Student: How can a binder grip a surface where glutamates, which are costly to pull out of water, lie among small hydrophobic side chains and exposed backbone? That is the problem posed by this site on a bacterial ribosome-associated protein.

The target sequence is: MDIKVKENTELKNLLKLANLVSSGGEAKYAILEGEVVLNGEVTNVIRKKLKNGDVVEFNGEILKVVTDGN

The starting nanobody is: EVQLVESGGGVVQPGGSLRLSCAASGFTFSSHSMYWYRQAAGIERELIASIYIGDLTTYVKSVKGRFTISRDNSENTMYLQMNSLRAEDTGLYYCATHILSRPRRRVIFHWGQGTLVTVSS

Tutor: It needs polar partners and close packing together. Every structure and outcome here is a prediction, untested by experiment. Numbering runs sequentially along each chain, without an antibody scheme.

At the start, binder Ser33, Tyr35 and His98 all hydrogen-bond to target Glu57. The binder's CDR2 loop covers target Val55 and Ile62, while CDR3 lies across target Glu35, Val37 and Val42. Each variant is compared with the template, the best design so far.

Student: If we mutate Tyr35 to Leu in CDR1, should we expect improvement?

Tutor: No, expect a decline. Tyrosine rests against target Gly40 and hydrogen-bonds to Glu57. Leucine gives no reliable binding pose, plausibly because it is shorter and lacks the hydroxyl.

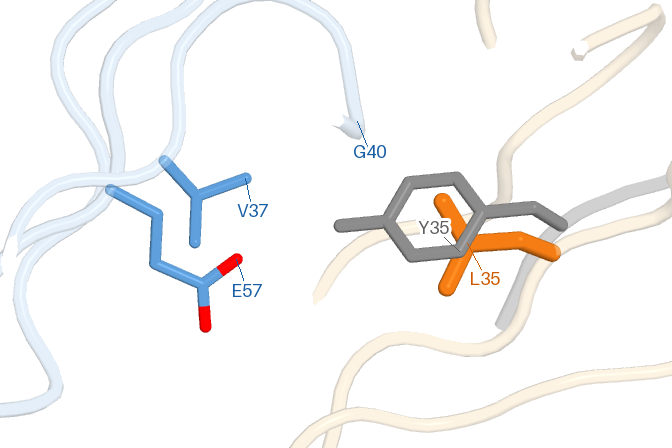
Tyr35 to Leu, with the old side chain gray, the new one orange, and target Val37, Gly40 and Glu57 blue. These views use one predicted model apiece and draw its polar contacts as dashes; some don't hold up in repeat predictions, and the text doesn't count them.

Student: Is Ser33 to Arg, also in CDR1, worse than the template?

Tutor: Yes, it is predicted to be far worse. Arginine might seem a natural partner for target Glu57, but no convincing complex emerges. It may not fit where the small serine makes its hydrogen bond.

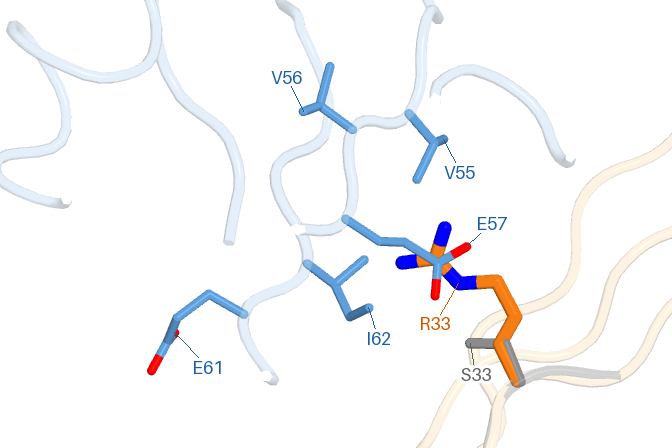
Ser33 to Arg, laid onto the template's pose near target Val55, Glu57 and Ile62.

Student: What is expected from Thr58 to Tyr together with Ser101 to Gly?

Tutor: Probably improved binding, and both enter the template. In CDR2, threonine only grazes target Val55, whereas tyrosine lies against both Val55 and Asn39. Binder position 101, in CDR3, has no stable target contact before or after. This pair alone cannot tell us which mutation helps.

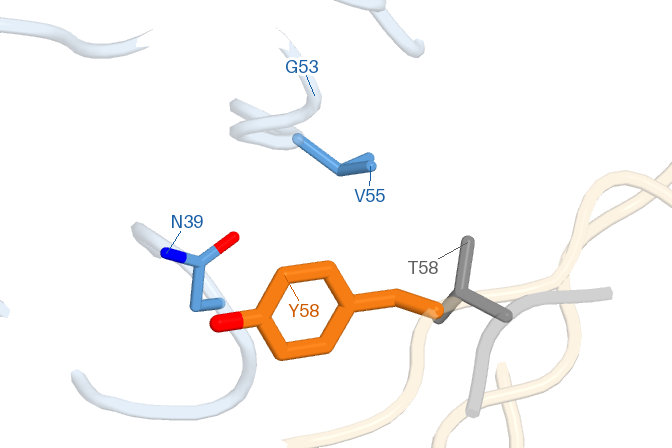
Thr58 to Tyr beside target Asn39, Gly53 and Val55.

Student: Is His98 to Tyr worth synthesizing for tighter binding?

Tutor: No, it is predicted to bind far worse. This CDR3 histidine touches target Val37 and hydrogen-bonds to Glu57. With tyrosine the binder has no dependable placement, perhaps because the longer side chain crowds the groups around that glutamate.

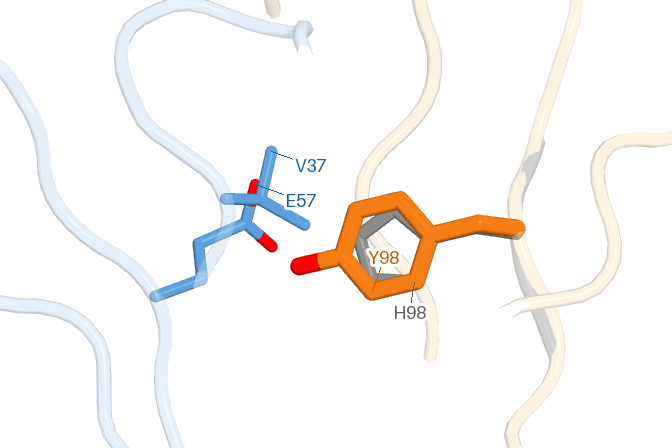
His98 to Tyr, laid onto the template's pose near target Val37 and Glu57.

Student: What does Tyr58 to His do to target engagement?

Tutor: The prediction is weaker engagement. Packing against target Asn39 and Val55 gives way to a glancing contact with Gly53. The more polar imidazole may suit this patch poorly.

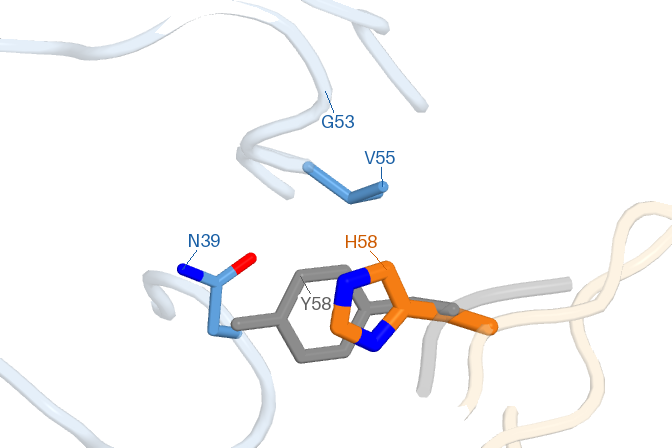
Tyr58 to His beside target Asn39, Gly53 and Val55.

Student: If we combine Ser33 to Thr with His98 to Tyr, would binding suffer?

Tutor: Yes, predicted binding suffers badly. Two partners of target Glu57 change at once, and no trustworthy pose remains. His98 to Tyr is already very damaging alone, so we cannot judge the threonine.

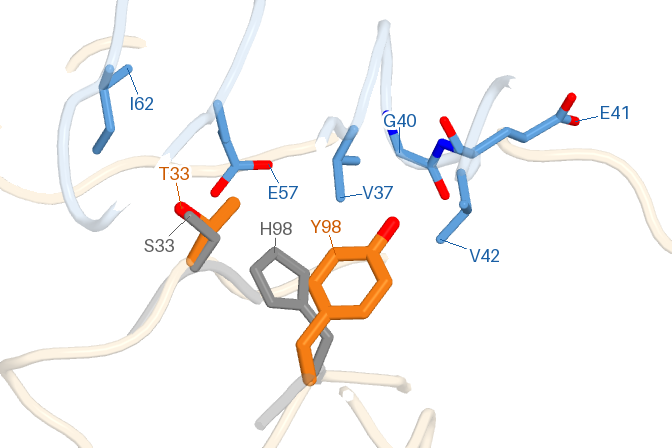
Ser33 to Thr and His98 to Tyr, laid onto the template's pose near target Val37, Glu57 and Ile62.

Student: Should we expect improvement from Ser33 to Arg with Val107 to Leu?

Tutor: No, expect a steep decline. In the template's CDR3, Val107 makes a backbone-to-backbone hydrogen bond with target Gly34 and touches Glu35, Val37 and Val42. The variant cannot be placed reliably, but the arginine alone could explain that, leaving leucine's effect unknown.

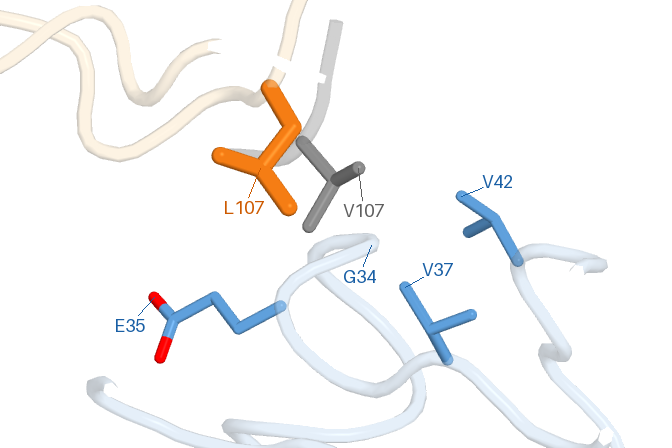
Val107 to Leu, laid onto the template's pose near target Gly34, Glu35, Val37 and Val42.

Student: Is Tyr58 to Thr worse than the template?

Tutor: No, it is predicted to be about equivalent, and Tyr58 stays. Packing on target Asn39 and Val55 shrinks to a brush with Val55 at little apparent cost. So tyrosine cannot simply take credit for the earlier gain. Binder Gly101 may contribute, and histidine's decline probably involves more than lost packing.

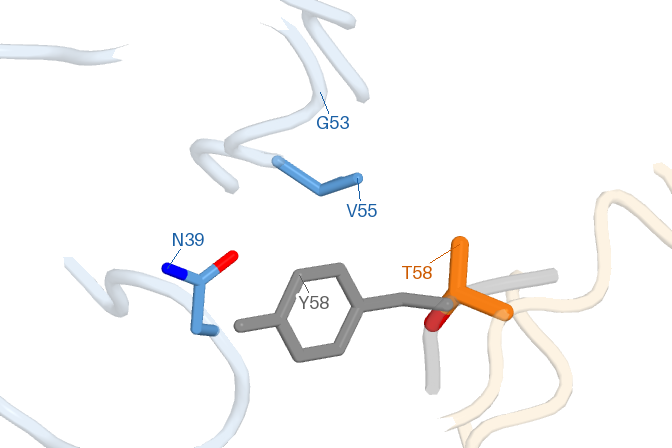
Tyr58 to Thr beside target Asn39, Gly53 and Val55.

Student: What is the expected outcome of Ile53 to Pro?

Tutor: Improved binding is predicted, and Pro53 joins the template. Both residues sit against target Ile62, so the contacts do not explain the gain. Proline restricts the backbone and may steady CDR2 in a useful shape.

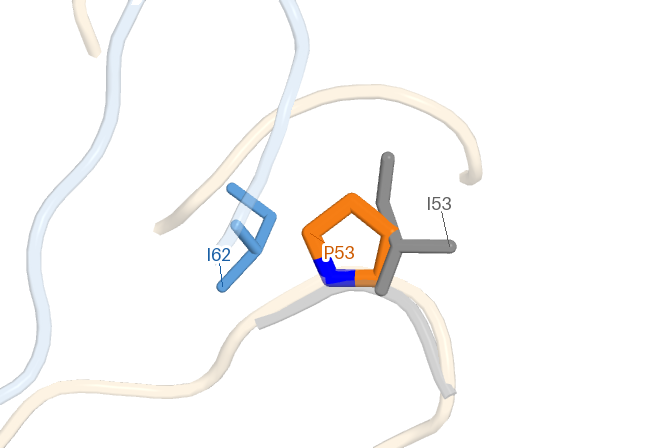
Ile53 to Pro beside target Ile62.

Student: Is Tyr52 to Ala worth making for tighter binding?

Tutor: No, expect much weaker binding. This CDR2 tyrosine spans target Val55, Glu57 and Ile62, while alanine reaches only Ile62. The ring probably matters because it covers hydrophobic surface right beside the glutamate's hydrogen bonds.

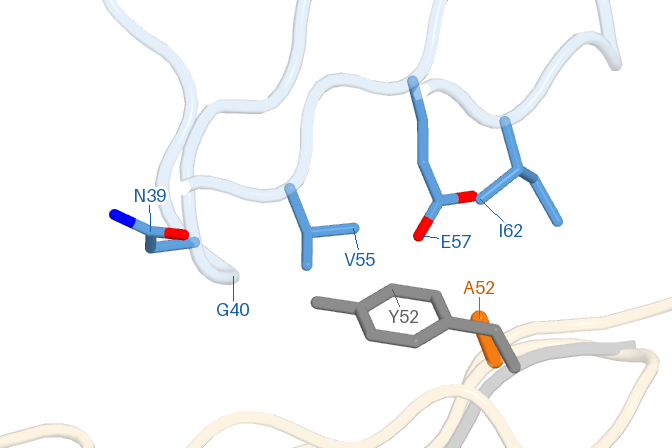
Tyr52 to Ala beside target Val55, Glu57 and Ile62.

Student: With Pro53 in place, what is the consequence of Tyr58 to His?

Tutor: Again, weaker predicted engagement. Here tyrosine leans on target Asn39, while histidine only skims Asn39 and Gly53. Seeing the decline in two templates strengthens the case that histidine is a poor match.

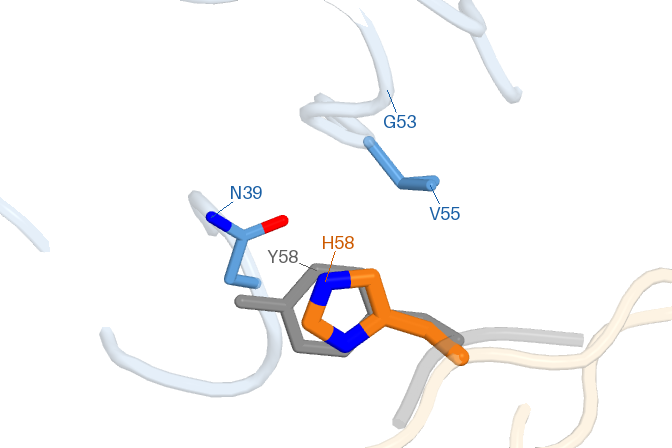
Tyr58 to His near target Asn39, Gly53 and Val55.

Student: Would binding suffer with Tyr52 to Thr?

Tutor: Yes, severely, according to the prediction. The ring lying across target Val55, Glu57 and Ile62 is gone, and no clear pose emerges. Like alanine, threonine seems too small to cover that surface.

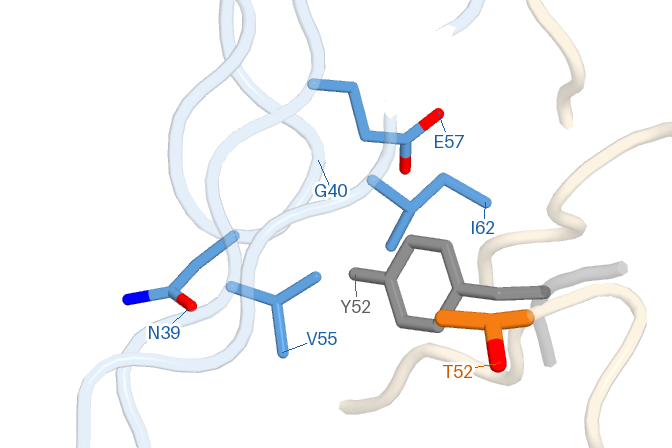
Tyr52 to Thr, laid onto the template's pose near target Val55, Glu57 and Ile62.

Student: If we introduce Ser33 to Asn, should the binder improve?

Tutor: No, expect a large decline. Asparagine can donate hydrogen bonds, yet the binding mode becomes uncertain, as with arginine. Serine's bond to target Glu57 probably depends on its small size and exact reach.

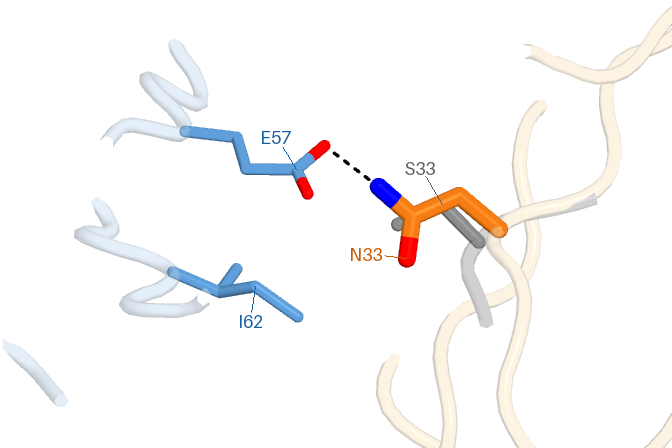
Ser33 to Asn, laid onto the template's pose near target Glu57 and Ile62.

Student: Is Arg105 to Leu, in CDR3, worse than the template?

Tutor: No, predicted binding is about the same, and Arg105 stays. Its starting salt bridge to target Glu35 is only a packing contact in this template. Leucine keeps that contact and adds target Asn59, suggesting that the charge is dispensable in this setting.

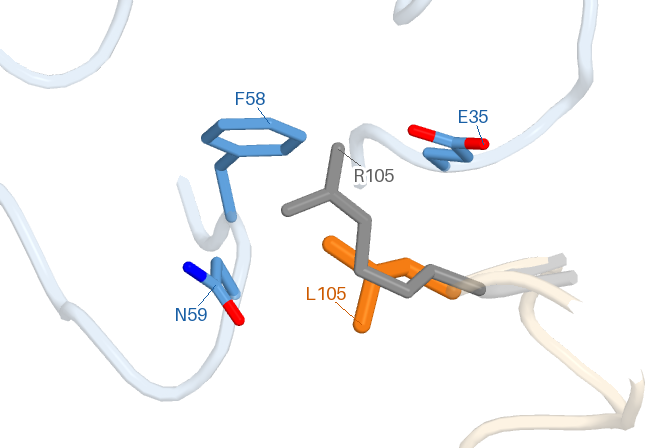
Arg105 to Leu beside target Glu35, Phe58 and Asn59.

Student: What should we expect from Val107 to Pro?

Tutor: Greatly improved predicted binding, so Pro107 enters the template. Proline still touches target Glu35 and Val37, but loses Val42 and the backbone hydrogen bond to Gly34, consistent with having no amide hydrogen. Binder His98 also loses contact with target Val37.

The gains lie elsewhere: binder Tyr58 reaches target Gly53, binder Leu100 meets target Asn59, and binder Arg104 meets target Tyr29. Proline may hold CDR3 in a shape that lets its neighbors engage.

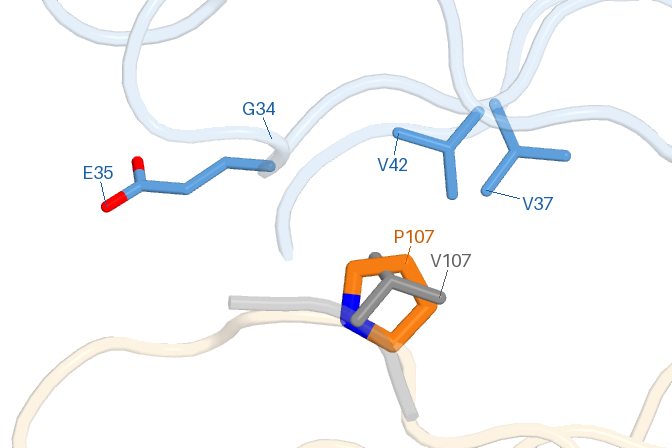
Val107 to Pro beside target Gly34, Glu35, Val37 and Val42.

Student: Is Phe109 to Gly worth synthesizing?

Tutor: No, it is expected to bind far worse. This CDR3 ring covers target Val37 and Gly40, whereas glycine makes no lasting contact. The binder also loses the His98 hydrogen bond to target Glu57, and its Leu100 and Arg104 contacts with target Asn59 and Tyr29. New packing by binder Tyr37 on target Glu41 and binder His98 on target Val37 does not compensate. The ring may brace the whole loop.

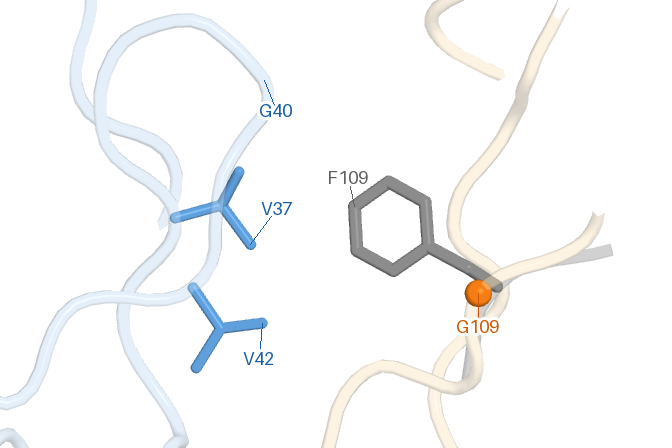
Phe109 to Gly beside target Val37, Gly40 and Val42.

Student: What does Pro107 to Ile mean for engagement?

Tutor: Much weaker engagement is predicted. Isoleucine restores the backbone bond to target Gly34 and the contact with Val42, and binder His98 regains target Val37. Binder Arg105 trades its hydrogen bond with target Asn59 for packing and a salt bridge with Glu35, while binder Leu100 also leaves Asn59. This resembles the valine arrangement, suggesting that loop shape outweighs the recovered bonds.

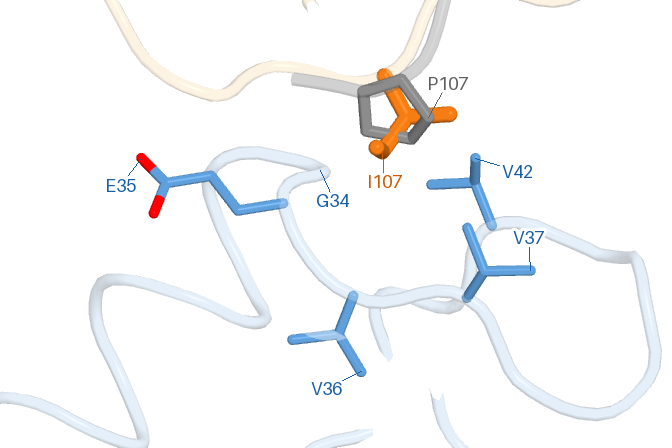
Pro107 to Ile beside target Gly34, Glu35, Val37 and Val42.

Student: If Leu56 to Trp were made, would binding suffer?

Tutor: Yes, predicted binding declines. Tryptophan keeps this CDR2 leucine's contacts with target Val55 and Lys64 and adds Ile62, so the contacts alone do not explain it. Its bulk may fit awkwardly.

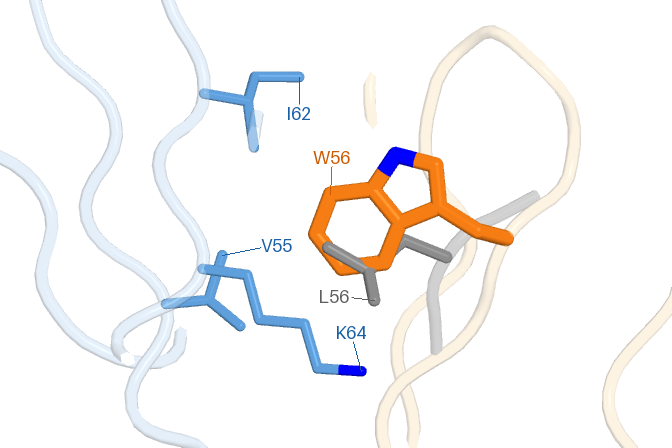
Leu56 to Trp beside target Val55, Ile62 and Lys64.

Student: Which design comes out best overall?

Tutor: The one carrying Ile53 to Pro, Thr58 to Tyr, Ser101 to Gly and Val107 to Pro. It is predicted to bind far better than the starting nanobody, with a confidently modelled interface.

Its sequence is: EVQLVESGGGVVQPGGSLRLSCAASGFTFSSHSMYWYRQAAGIERELIASIYPGDLTYYVKSVKGRFTISRDNSENTMYLQMNSLRAEDTGLYYCATHILGRPRRRPIFHWGQGTLVTVSS

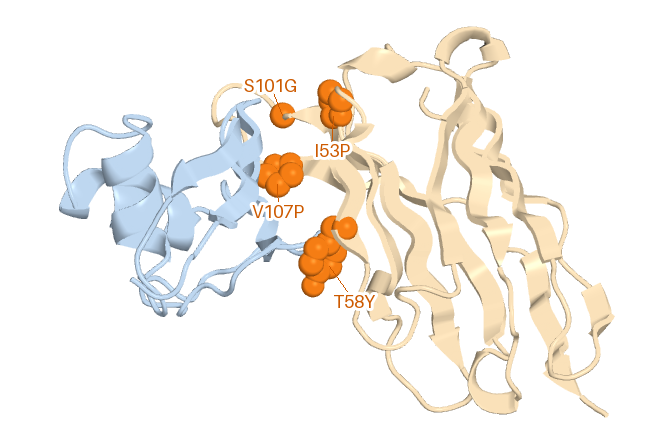
The whole final complex, with the target pale blue, the binder pale orange and the side chains that differ from the start as orange spheres.

Student: So what does this target want from a binder?

Tutor: The predictions favor closely fitted hydrogen-bond donors around target Glu57: the binder's small Ser33, with Tyr35 and His98. They also favor aromatic cover nearby, from binder Tyr52 over target Val55 and Ile62 and binder Phe109 over target Val37 and Gly40. Proline is preferred at binder position 53 and especially 107, probably for loop shape.

In the final model, binder Arg104 and Arg106 form salt bridges with target Glu35 and Glu33, and binder Tyr37 hydrogen-bonds to the backbone of target Gly40, though no variant tests these residues. Binder position 58 accepts tyrosine or threonine, and 105 arginine or leucine, at least before Pro107 arrives.

On the binder, the predictions argue against arginine or asparagine at 33, tyrosine at 98, histidine at 58, tryptophan at 56, and removing the rings at 35, 52 or 109. They also favor keeping Pro107 over valine or isoleucine, even at the price of a backbone hydrogen bond.